# Designing a minibinder for ATP phosphoribosyltransferase

A binder that settles against exposed β-strands must cover greasy side chains while satisfying the polar groups between them, since burying an unpaired hydrogen-bond donor or acceptor costs energy. This site on ATP phosphoribosyltransferase from Blumeria graminis f. sp. tritici poses that problem, with leucines lying among amide and acidic side chains.

Target sequence: MPKLIYLAAQRFVLCQYNMERAILDSALKITPGKRAPTINALEEEGWVAVSAMVEKKEIATIMDQLAKVGATDILILNIVNSRGI

Starting binder, a helical protein of 79 residues: SLGPFPADILERAAEAIVRGGMPFGPEVIQLYEQVNASNDPREQLRLMLRALQIHRDRASAENRPRLQAHVDEAERELQ

The two are predicted to dock like this:
Amino acid sequence: MPKLIYLAAQRFVLCQYNMERAILDSALKITPGKRAPTINALEEEGWVAVSAMVEKKEIATIMDQLAKVGATDILILNIVNSRGI
Amino acid sequence: SLGPFPADILERAAEAIVRGGMPFGPEVIQLYEQVNASNDPREQLRLMLRALQIHRDRASAENRPRLQAHVDEAERELQ
């Protein structure tokens, strides 16, 4: 399992963003994730934080699409040193 | 296990920030950019620790203990 985790991290990055709950379905079509995304309610009513794994090669397209549908504070986390093999 | 220090801890820190109950904000965005630019695992962990501290300091009483636990974990690993 560790080798599969490291290979996945090499091809995938974490994409995290804030989004209004009302338009979350649109964002989830853009970042459905390799596994189910993490969705957590923000203390501000009607807002959530999302974390999904996305393919590294799609980052620029995904960030643009997320911004267009209203996601804010869009973050990428590329854990370069998570490679095992 | 081949799980590298600090890869699992970096991922846990990022998920803790997601679960912190607050918008990420420009400071965390800048820190993530610095993590992405670094090839040094210890530097990456120091930067994520700073992001955790920012969110811990802003967190409500309900969410602060979870964030503090991740701060403590990161500090322990950096010693």
């Amino acid at each position: 399992m560790p080798k599969l985790i490291y290979l996945a991290a090499q091809r995938f990055v974490l994409c995290q963003y804030n989004m209004e709950r009302a338009i979350l379905d649109s964002a989830l079509k853009i970042t459905p994730g390799k596994r189910a995304p993490t969705i957590n309610a923000l203390e501000e009513e009607g807002w959530v934080a999302v974390s999904a794994m996305v393919e590294k090669k799609e980052i620029a397209t995904i960030m643009d699409q997320l911004a267009k549908v209203g996601a804010t504070d869009i973050l990428i986390l590329n854990i370069v040193n998570s490679r095992g093999i | 296990s081949l799980g590298p220090f600090p890869a699992d801890i970096l991922e846990r820190a990022a998920e803790a920030i997601v679960r912190g109950g607050m918008p990420f904000g420009p400071e965390v965005i800048q820190l993530y950019e610095q993590v992405n630019a670094s090839n040094d695992p210890r530097e990456q962990l120091r930067l994520m620790l700073r992001a955790l501290q920012i969110h811990r300091d802003r967190a409500s009483a309900e969410n602060r203990p979870r964030l503090q636990a991740h701060v403590d974990e990161a500090e322990r690993e950096l010693q």

All structures and binding effects here are computed estimates, and none has been tested experimentally.

The binder engages the target mainly through its first two helices and the loop between them. Each variant is built on the running best, initially the starting design, and compared with it. Changes always refer to binder residues.

## Arg19Tyr/Pro23Ala

Arg19Tyr/Pro23Ala comes out far behind in the prediction. Arg19 in the first helix lies against target Asn40, and Pro23 in the loop against target Leu42. The variant cannot be placed reliably, and either the aromatic substitution or the loss of proline's rigidity could be responsible.

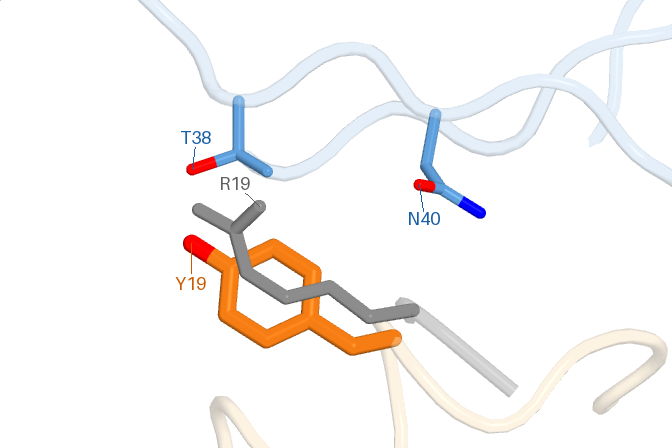
Arg19Tyr, overlaid on the earlier pose near target Thr38 and Asn40, with the old side chain gray, the new one orange and target residues blue. Throughout, dashed lines are the polar contacts of just the one model drawn; the text goes by what most predictions agree on, which may be fewer bonds.

## Met48Tyr

Met48Tyr is a much poorer predicted binder. Met48 in the third helix only grazes target Leu77, yet its replacement leaves no dependable pose. A rigid ring may not fit where a flexible chain does.

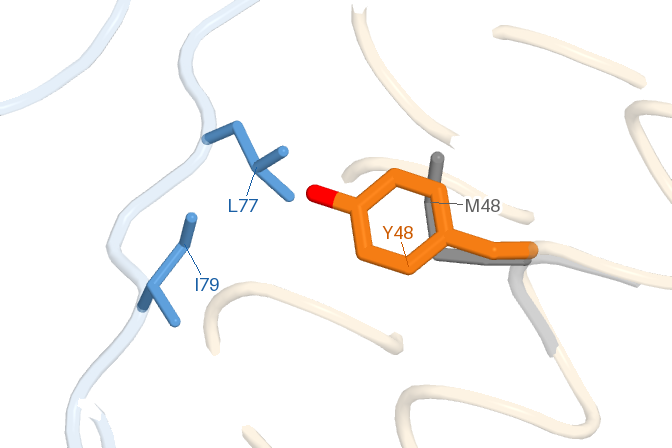
Met48Tyr, overlaid on the earlier pose near target Leu77 and Ile79.

## Gly21Arg

Gly21Arg is predicted to diminish binding sharply. Gly21 in the loop forms a main-chain hydrogen bond with the backbone of target Glu43. Arginine loses this bond and merely brushes target Leu42. The loop may need a conformation that glycine adopts most easily.

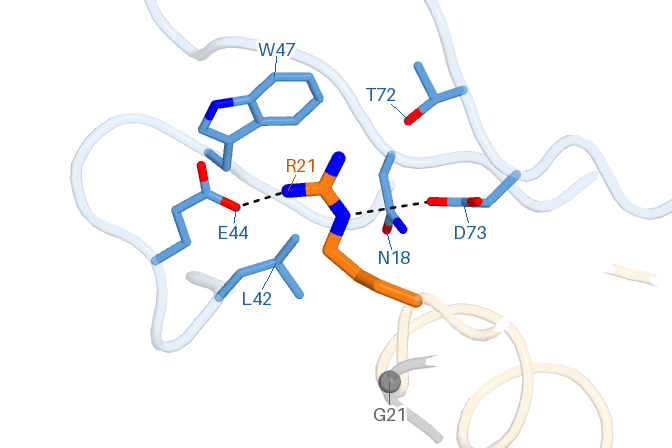
Gly21Arg near target Asn18, Leu42 and Asp73, with the old binder overlaid on the new pose.

## Glu11Asp/Phe24Gln

Glu11Asp/Phe24Gln falls far behind in the prediction, with no clear placement. Glu11 in the first helix hardly reaches target Ile79, whereas Phe24 in the loop nestles among target Gln16, Tyr17, Asn18, Ala49, Asp73 and Leu75. Losing that ring is the likelier cause, although the changes are not separated.

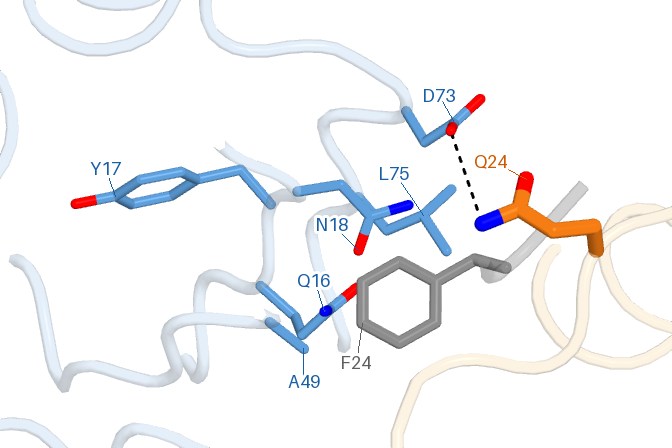
Phe24Gln among target Gln16, Tyr17, Asn18 and Leu75.

## Ala14Leu/Pro41Arg

Ala14Leu/Pro41Arg is a far poorer predicted binder, and its pose is uncertain. Ala14 in the first helix sits close enough for its backbone to hydrogen-bond to target Gln16, so leucine may crowd it. Pro41 makes no lasting target contact, but replacing it could disturb the third helix.

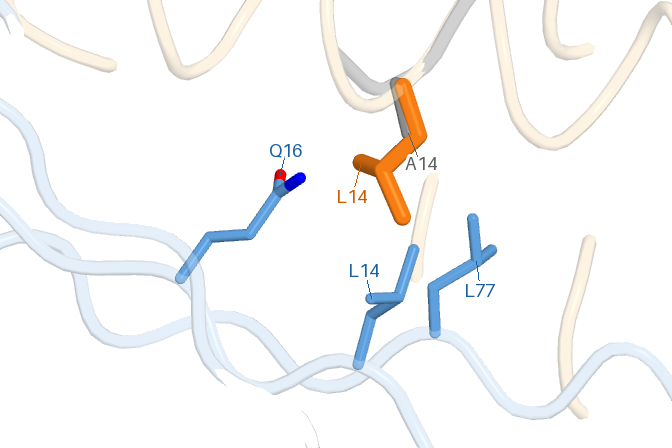
Ala14Leu, overlaid on the earlier pose near target Leu14, Gln16 and Leu77.

## Pro23Thr/Phe24Tyr

Pro23Thr/Phe24Tyr is predicted to diminish binding greatly, and no reliable complex emerges. Threonine may loosen the loop beside target Leu42, while tyrosine may push an unpartnered hydroxyl into the space that phenylalanine fills.

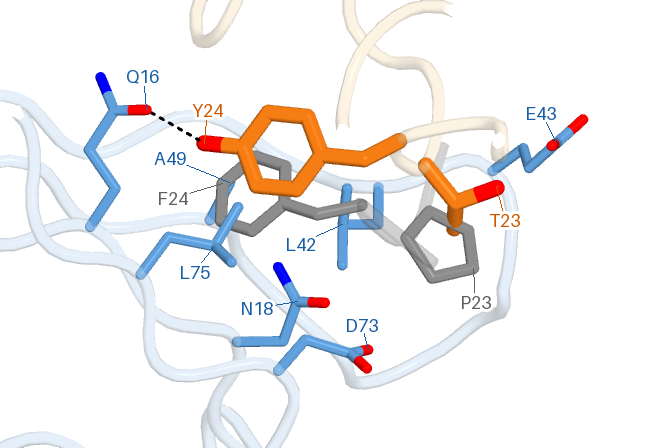
Pro23Thr/Phe24Tyr near target Asn18, Leu42, Asp73 and Leu75.

## Phe24Leu/Asn39Asp

Phe24Leu/Asn39Asp comes out behind in the prediction. Leucine retains packing against target Gln16, Tyr17 and Leu75 and the backbone bond to Asn18, but loses packing against Asn18, Ala49 and Asp73, along with the bond to Asp73. Binder residue 39, in a loop, skims target Val80 in either form.

Binder Arg19 gains contacts with target Thr38 and Asn40, and binder Gln44 with target Ile79, without making up the difference. Leucine probably fills the site less completely than an aromatic ring.

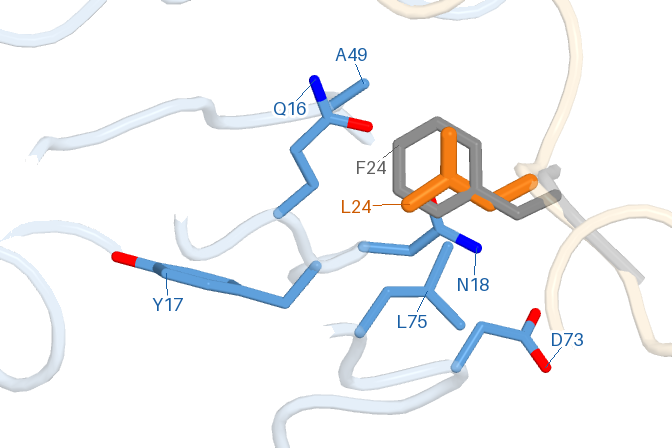
Phe24Leu among target Gln16, Tyr17, Ala49 and Leu75.

## Tyr32Phe

Tyr32Phe is a much poorer predicted binder and has no trustworthy pose. Tyr32 in the second helix rests against target Gln16, Leu75 and Leu77 and hydrogen-bonds to Gln16. Only the hydroxyl is removed, which suggests that this bond helps position the binder.

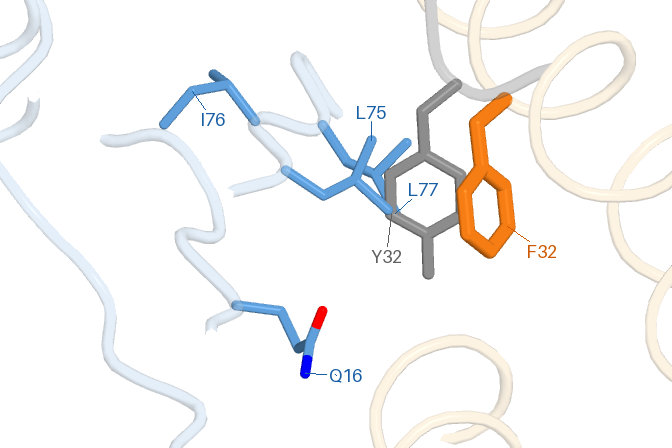
Tyr32Phe beside target Gln16, Leu75 and Leu77.

## Glu15Asp/Tyr32Lys

Glu15Asp/Tyr32Lys also lands far behind in the prediction, without a settled pose. Aspartate may be too short for the hydrogen bond from Glu15, in the first helix, to target Thr38. Lysine can donate hydrogen bonds, but offers the target's leucines no ring.

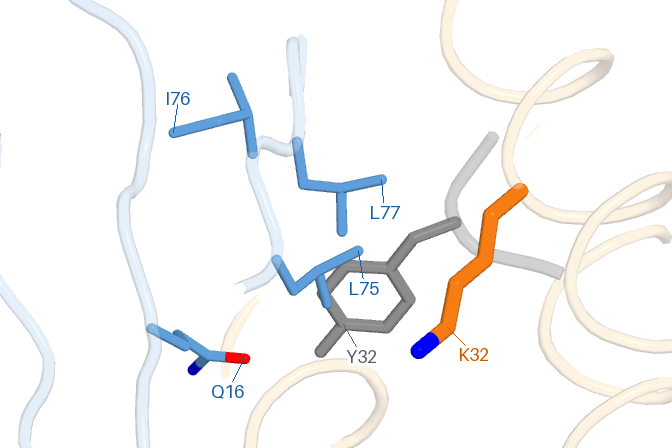
Tyr32Lys beside target Gln16, Leu75 and Leu77.

## Gly3Pro/Tyr32Phe

Gly3Pro/Tyr32Phe is predicted to diminish binding severely, again leaving the placement unresolved. Gly3, near the amino terminus, has no persistent target contact, and proline there does not compensate for the missing tyrosine hydroxyl.

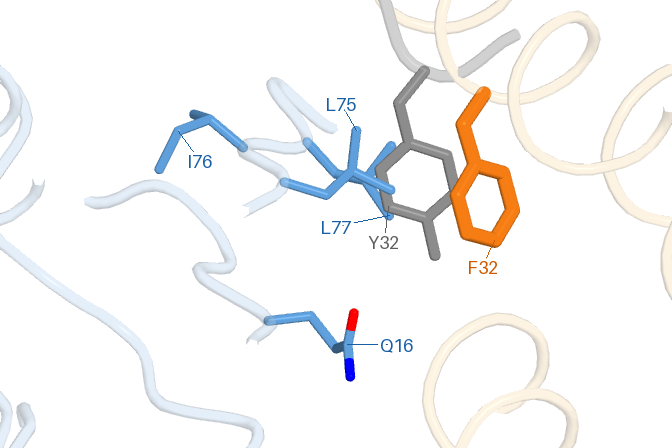
Tyr32Phe with target Gln16, Leu75, Ile76 and Leu77.

## Gln44Met

Gln44Met is a far poorer predicted binder, with no convincing pose. Gln44 in the third helix only skirts target Asn78 and Val80, so its contacts do not explain the large effect.

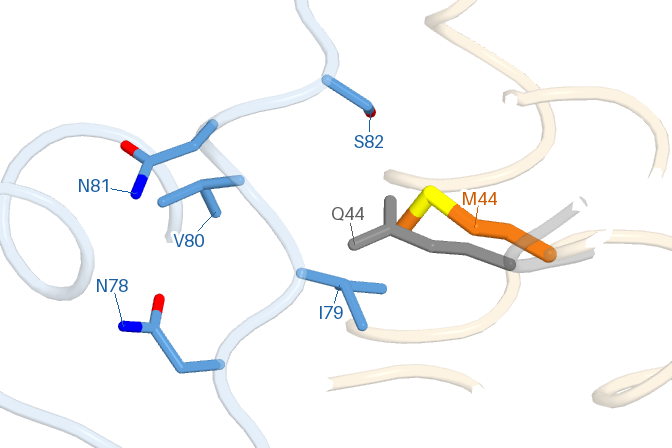
Gln44Met near target Asn78, Ile79 and Val80.

## Ile29Arg

Ile29Arg comes out far behind in the prediction and cannot be positioned with confidence. Ile29 in the second helix lies against target Asp73 and Leu75. Arginine could in principle pair with the aspartate, but compact nonpolar cover for the leucine appears to matter more.

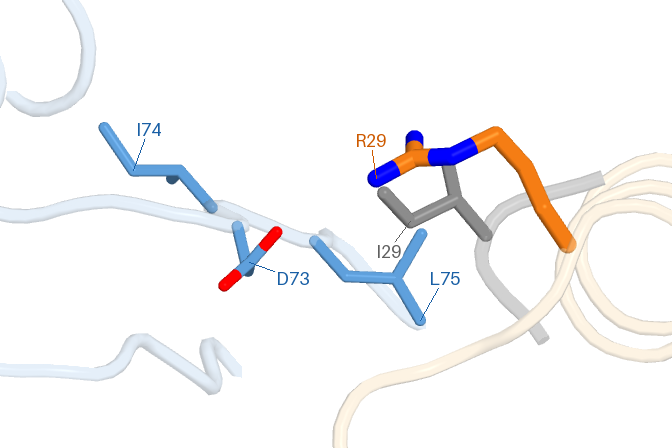
Ile29Arg beside target Asp73, Ile74 and Leu75.

## Val18Ala

Val18Ala is predicted to boost binding greatly and becomes the running best. Val18 in the first helix presses against target Gln16, Ala49 and Ser51, whereas alanine touches these and Asn40 only lightly. Binder Glu15 also loses its bond to target Thr38, and binder Tyr32 its packing against target Gln16, though that hydrogen bond survives.

The lost contacts do not explain the gain. Plausibly, branched valine crowds this partly polar patch, while alanine fits more easily and stabilizes the helix.

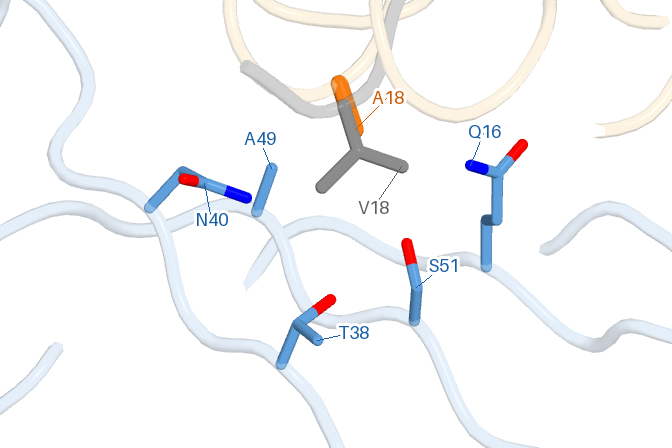
Val18Ala facing target Gln16, Asn40, Ala49 and Ser51.

## Gly21Lys

Gly21Lys, made with Ala18 in place, is a much poorer predicted binder. No reliable pose replaces the one in which glycine bonds to the backbone of target Glu43. As with arginine, a side chain seems to hinder this loop.

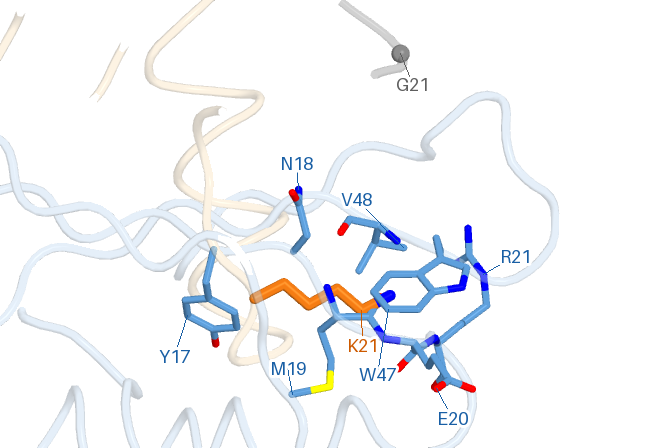
Gly21Lys, overlaid on the earlier pose near target Asn18, Glu20 and Trp47.

## Phe24Leu/Tyr32Phe

Phe24Leu/Tyr32Phe trails far behind in the prediction, and the binder adopts a different pose. Leu24 keeps only its packing against target Gln16. Phe32 lies against target Leu14, Leu75 and Leu77 but cannot hydrogen-bond to Gln16. Nonpolar contact alone seems insufficient to preserve the orientation.

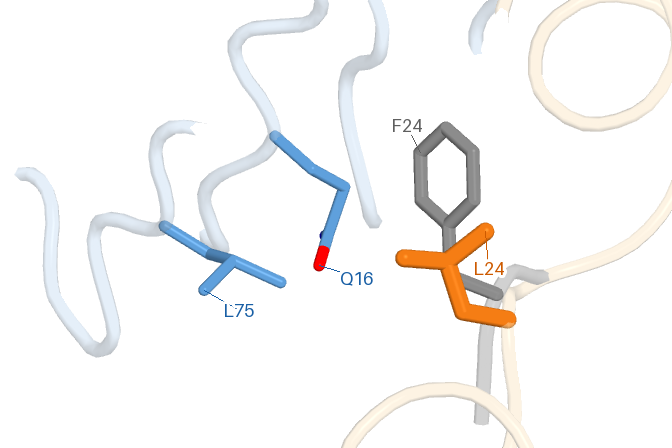
Phe24Leu near target Gln16 and Leu75, with the old binder overlaid on the new pose.

## Pro23Gly/Tyr32Phe

Pro23Gly/Tyr32Phe is predicted to diminish binding steeply and yields no dependable complex. Glycine removes the ring that meets target Leu42, and phenylalanine the hydroxyl that meets target Gln16. Because Tyr32Phe alone was already damaging, glycine's share is unknown.

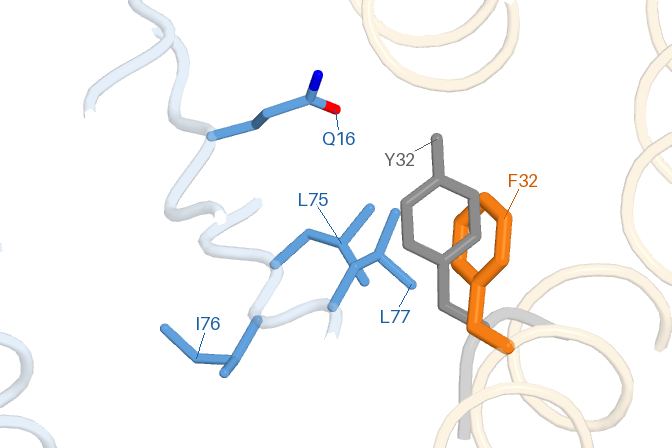
Tyr32Phe near target Gln16, Leu75 and Leu77.

## Glu11Met/Glu15Leu

Glu11Met/Glu15Leu is a better predicted binder and joins Val18Ala in the running best. In the Ala18 design, Glu11 forms a salt bridge with target Arg35. Methionine gives this up to pack against target Leu14 and Ile79, while binder Leu10 loses its contact with Ile79. Glu15 only grazes target Gln16, and leucine lightly touches Gln16 and Ser51.

Covering nonpolar surface may be worth more than an exposed ion pair, and removing charges may make the helix easier to bury. Neither change is tested alone, so the gain belongs to the pair.

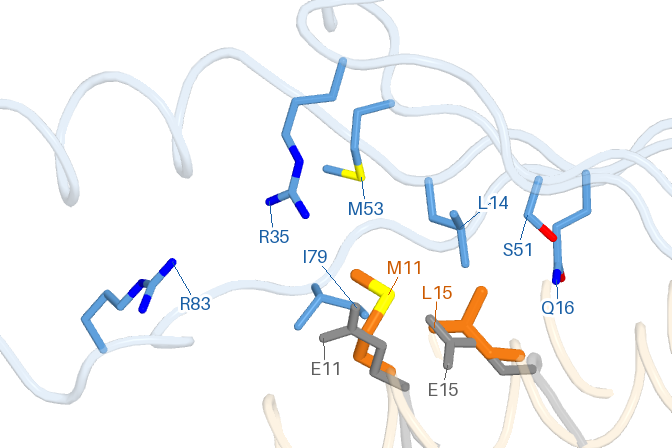
Glu11Met/Glu15Leu near target Leu14, Gln16, Arg35, Ser51 and Ile79.

## Gly21Val

Gly21Val is a far poorer predicted binder than the new running best. Valine keeps the backbone bond to target Glu43 and adds packing against it, and binder Tyr32 regains packing against target Gln16. These contacts do not account for the loss, but backbone strain would fit the results for valine, lysine and arginine alike.

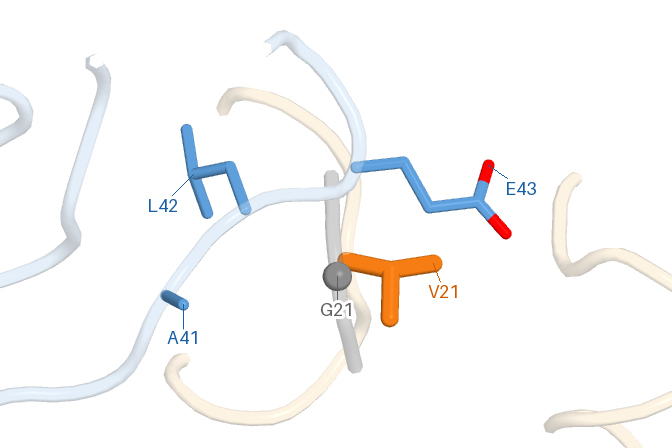
Gly21Val beside target Ala41, Leu42 and Glu43.

## Phe24Leu/Tyr32Phe with Met11 and Leu15

Phe24Leu/Tyr32Phe comes out far behind in the prediction on this background too, now without a credible pose. The remodeled first helix apparently cannot offset losing both the loop's aromatic ring and the tyrosine's bond to target Gln16.

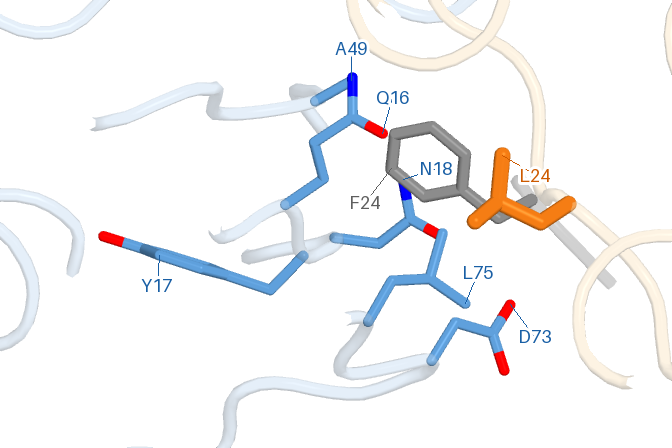
Phe24Leu, overlaid on the earlier pose among target Gln16, Tyr17, Asn18 and Leu75.

## The final design

The best design overall carries Glu11Met/Glu15Leu/Val18Ala, all in the first helix. It is a far better predicted binder than the start, and its interface is modeled with confidence.

Final sequence: SLGPFPADILMRAALAIARGGMPFGPEVIQLYEQVNASNDPREQLRLMLRALQIHRDRASAENRPRLQAHVDEAERELQ

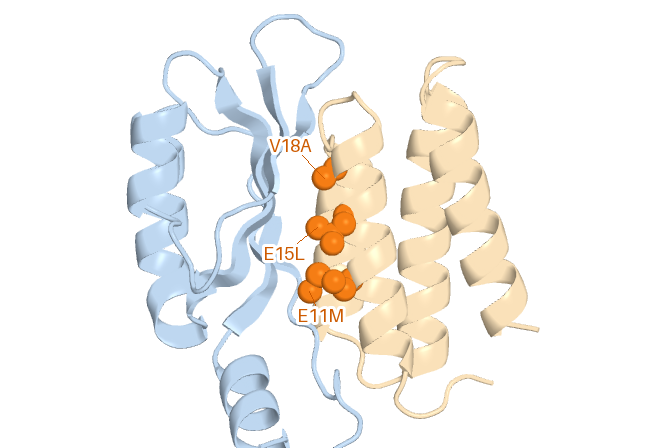
The final complex, with the target pale blue, the binder pale orange and side chains that differ from the start as orange spheres.

## What this target wants

The predictions favor an interface centered on target Gln16, Leu75 and Leu77. Binder Phe24 supplies a broad aromatic face, although it was only ever changed alongside other residues. Tyr32 supplies a ring for the leucines and a hydroxyl for Gln16, while Ile29 and Met48 provide nonpolar cover for Leu75 and Leu77, respectively.

Hydrogen bonds frame this center in the model. The backbones of binder Ala14, Phe24 and Gly25 bond to target Gln16, Asn18 and Asp73, respectively. Binder Asn36 reaches the backbone of target Ile76 and Asn78, and binder Gly21, Ser60 and Asn63 engage target Glu43. Of these supporting positions, 21 is the best tested, and it favors glycine.

Along the first helix, the predictions favor a small side chain at position 18 and the nonpolar pairing of Met11 and Leu15, with the methionine against target Leu14 and Ile79. They disfavor a side chain at 21, loss of the hydroxyl at 32, arginine at 29, tyrosine at 48 and, for unclear reasons, methionine at 44. On this surface, a comfortable fit appears to matter more than added contact.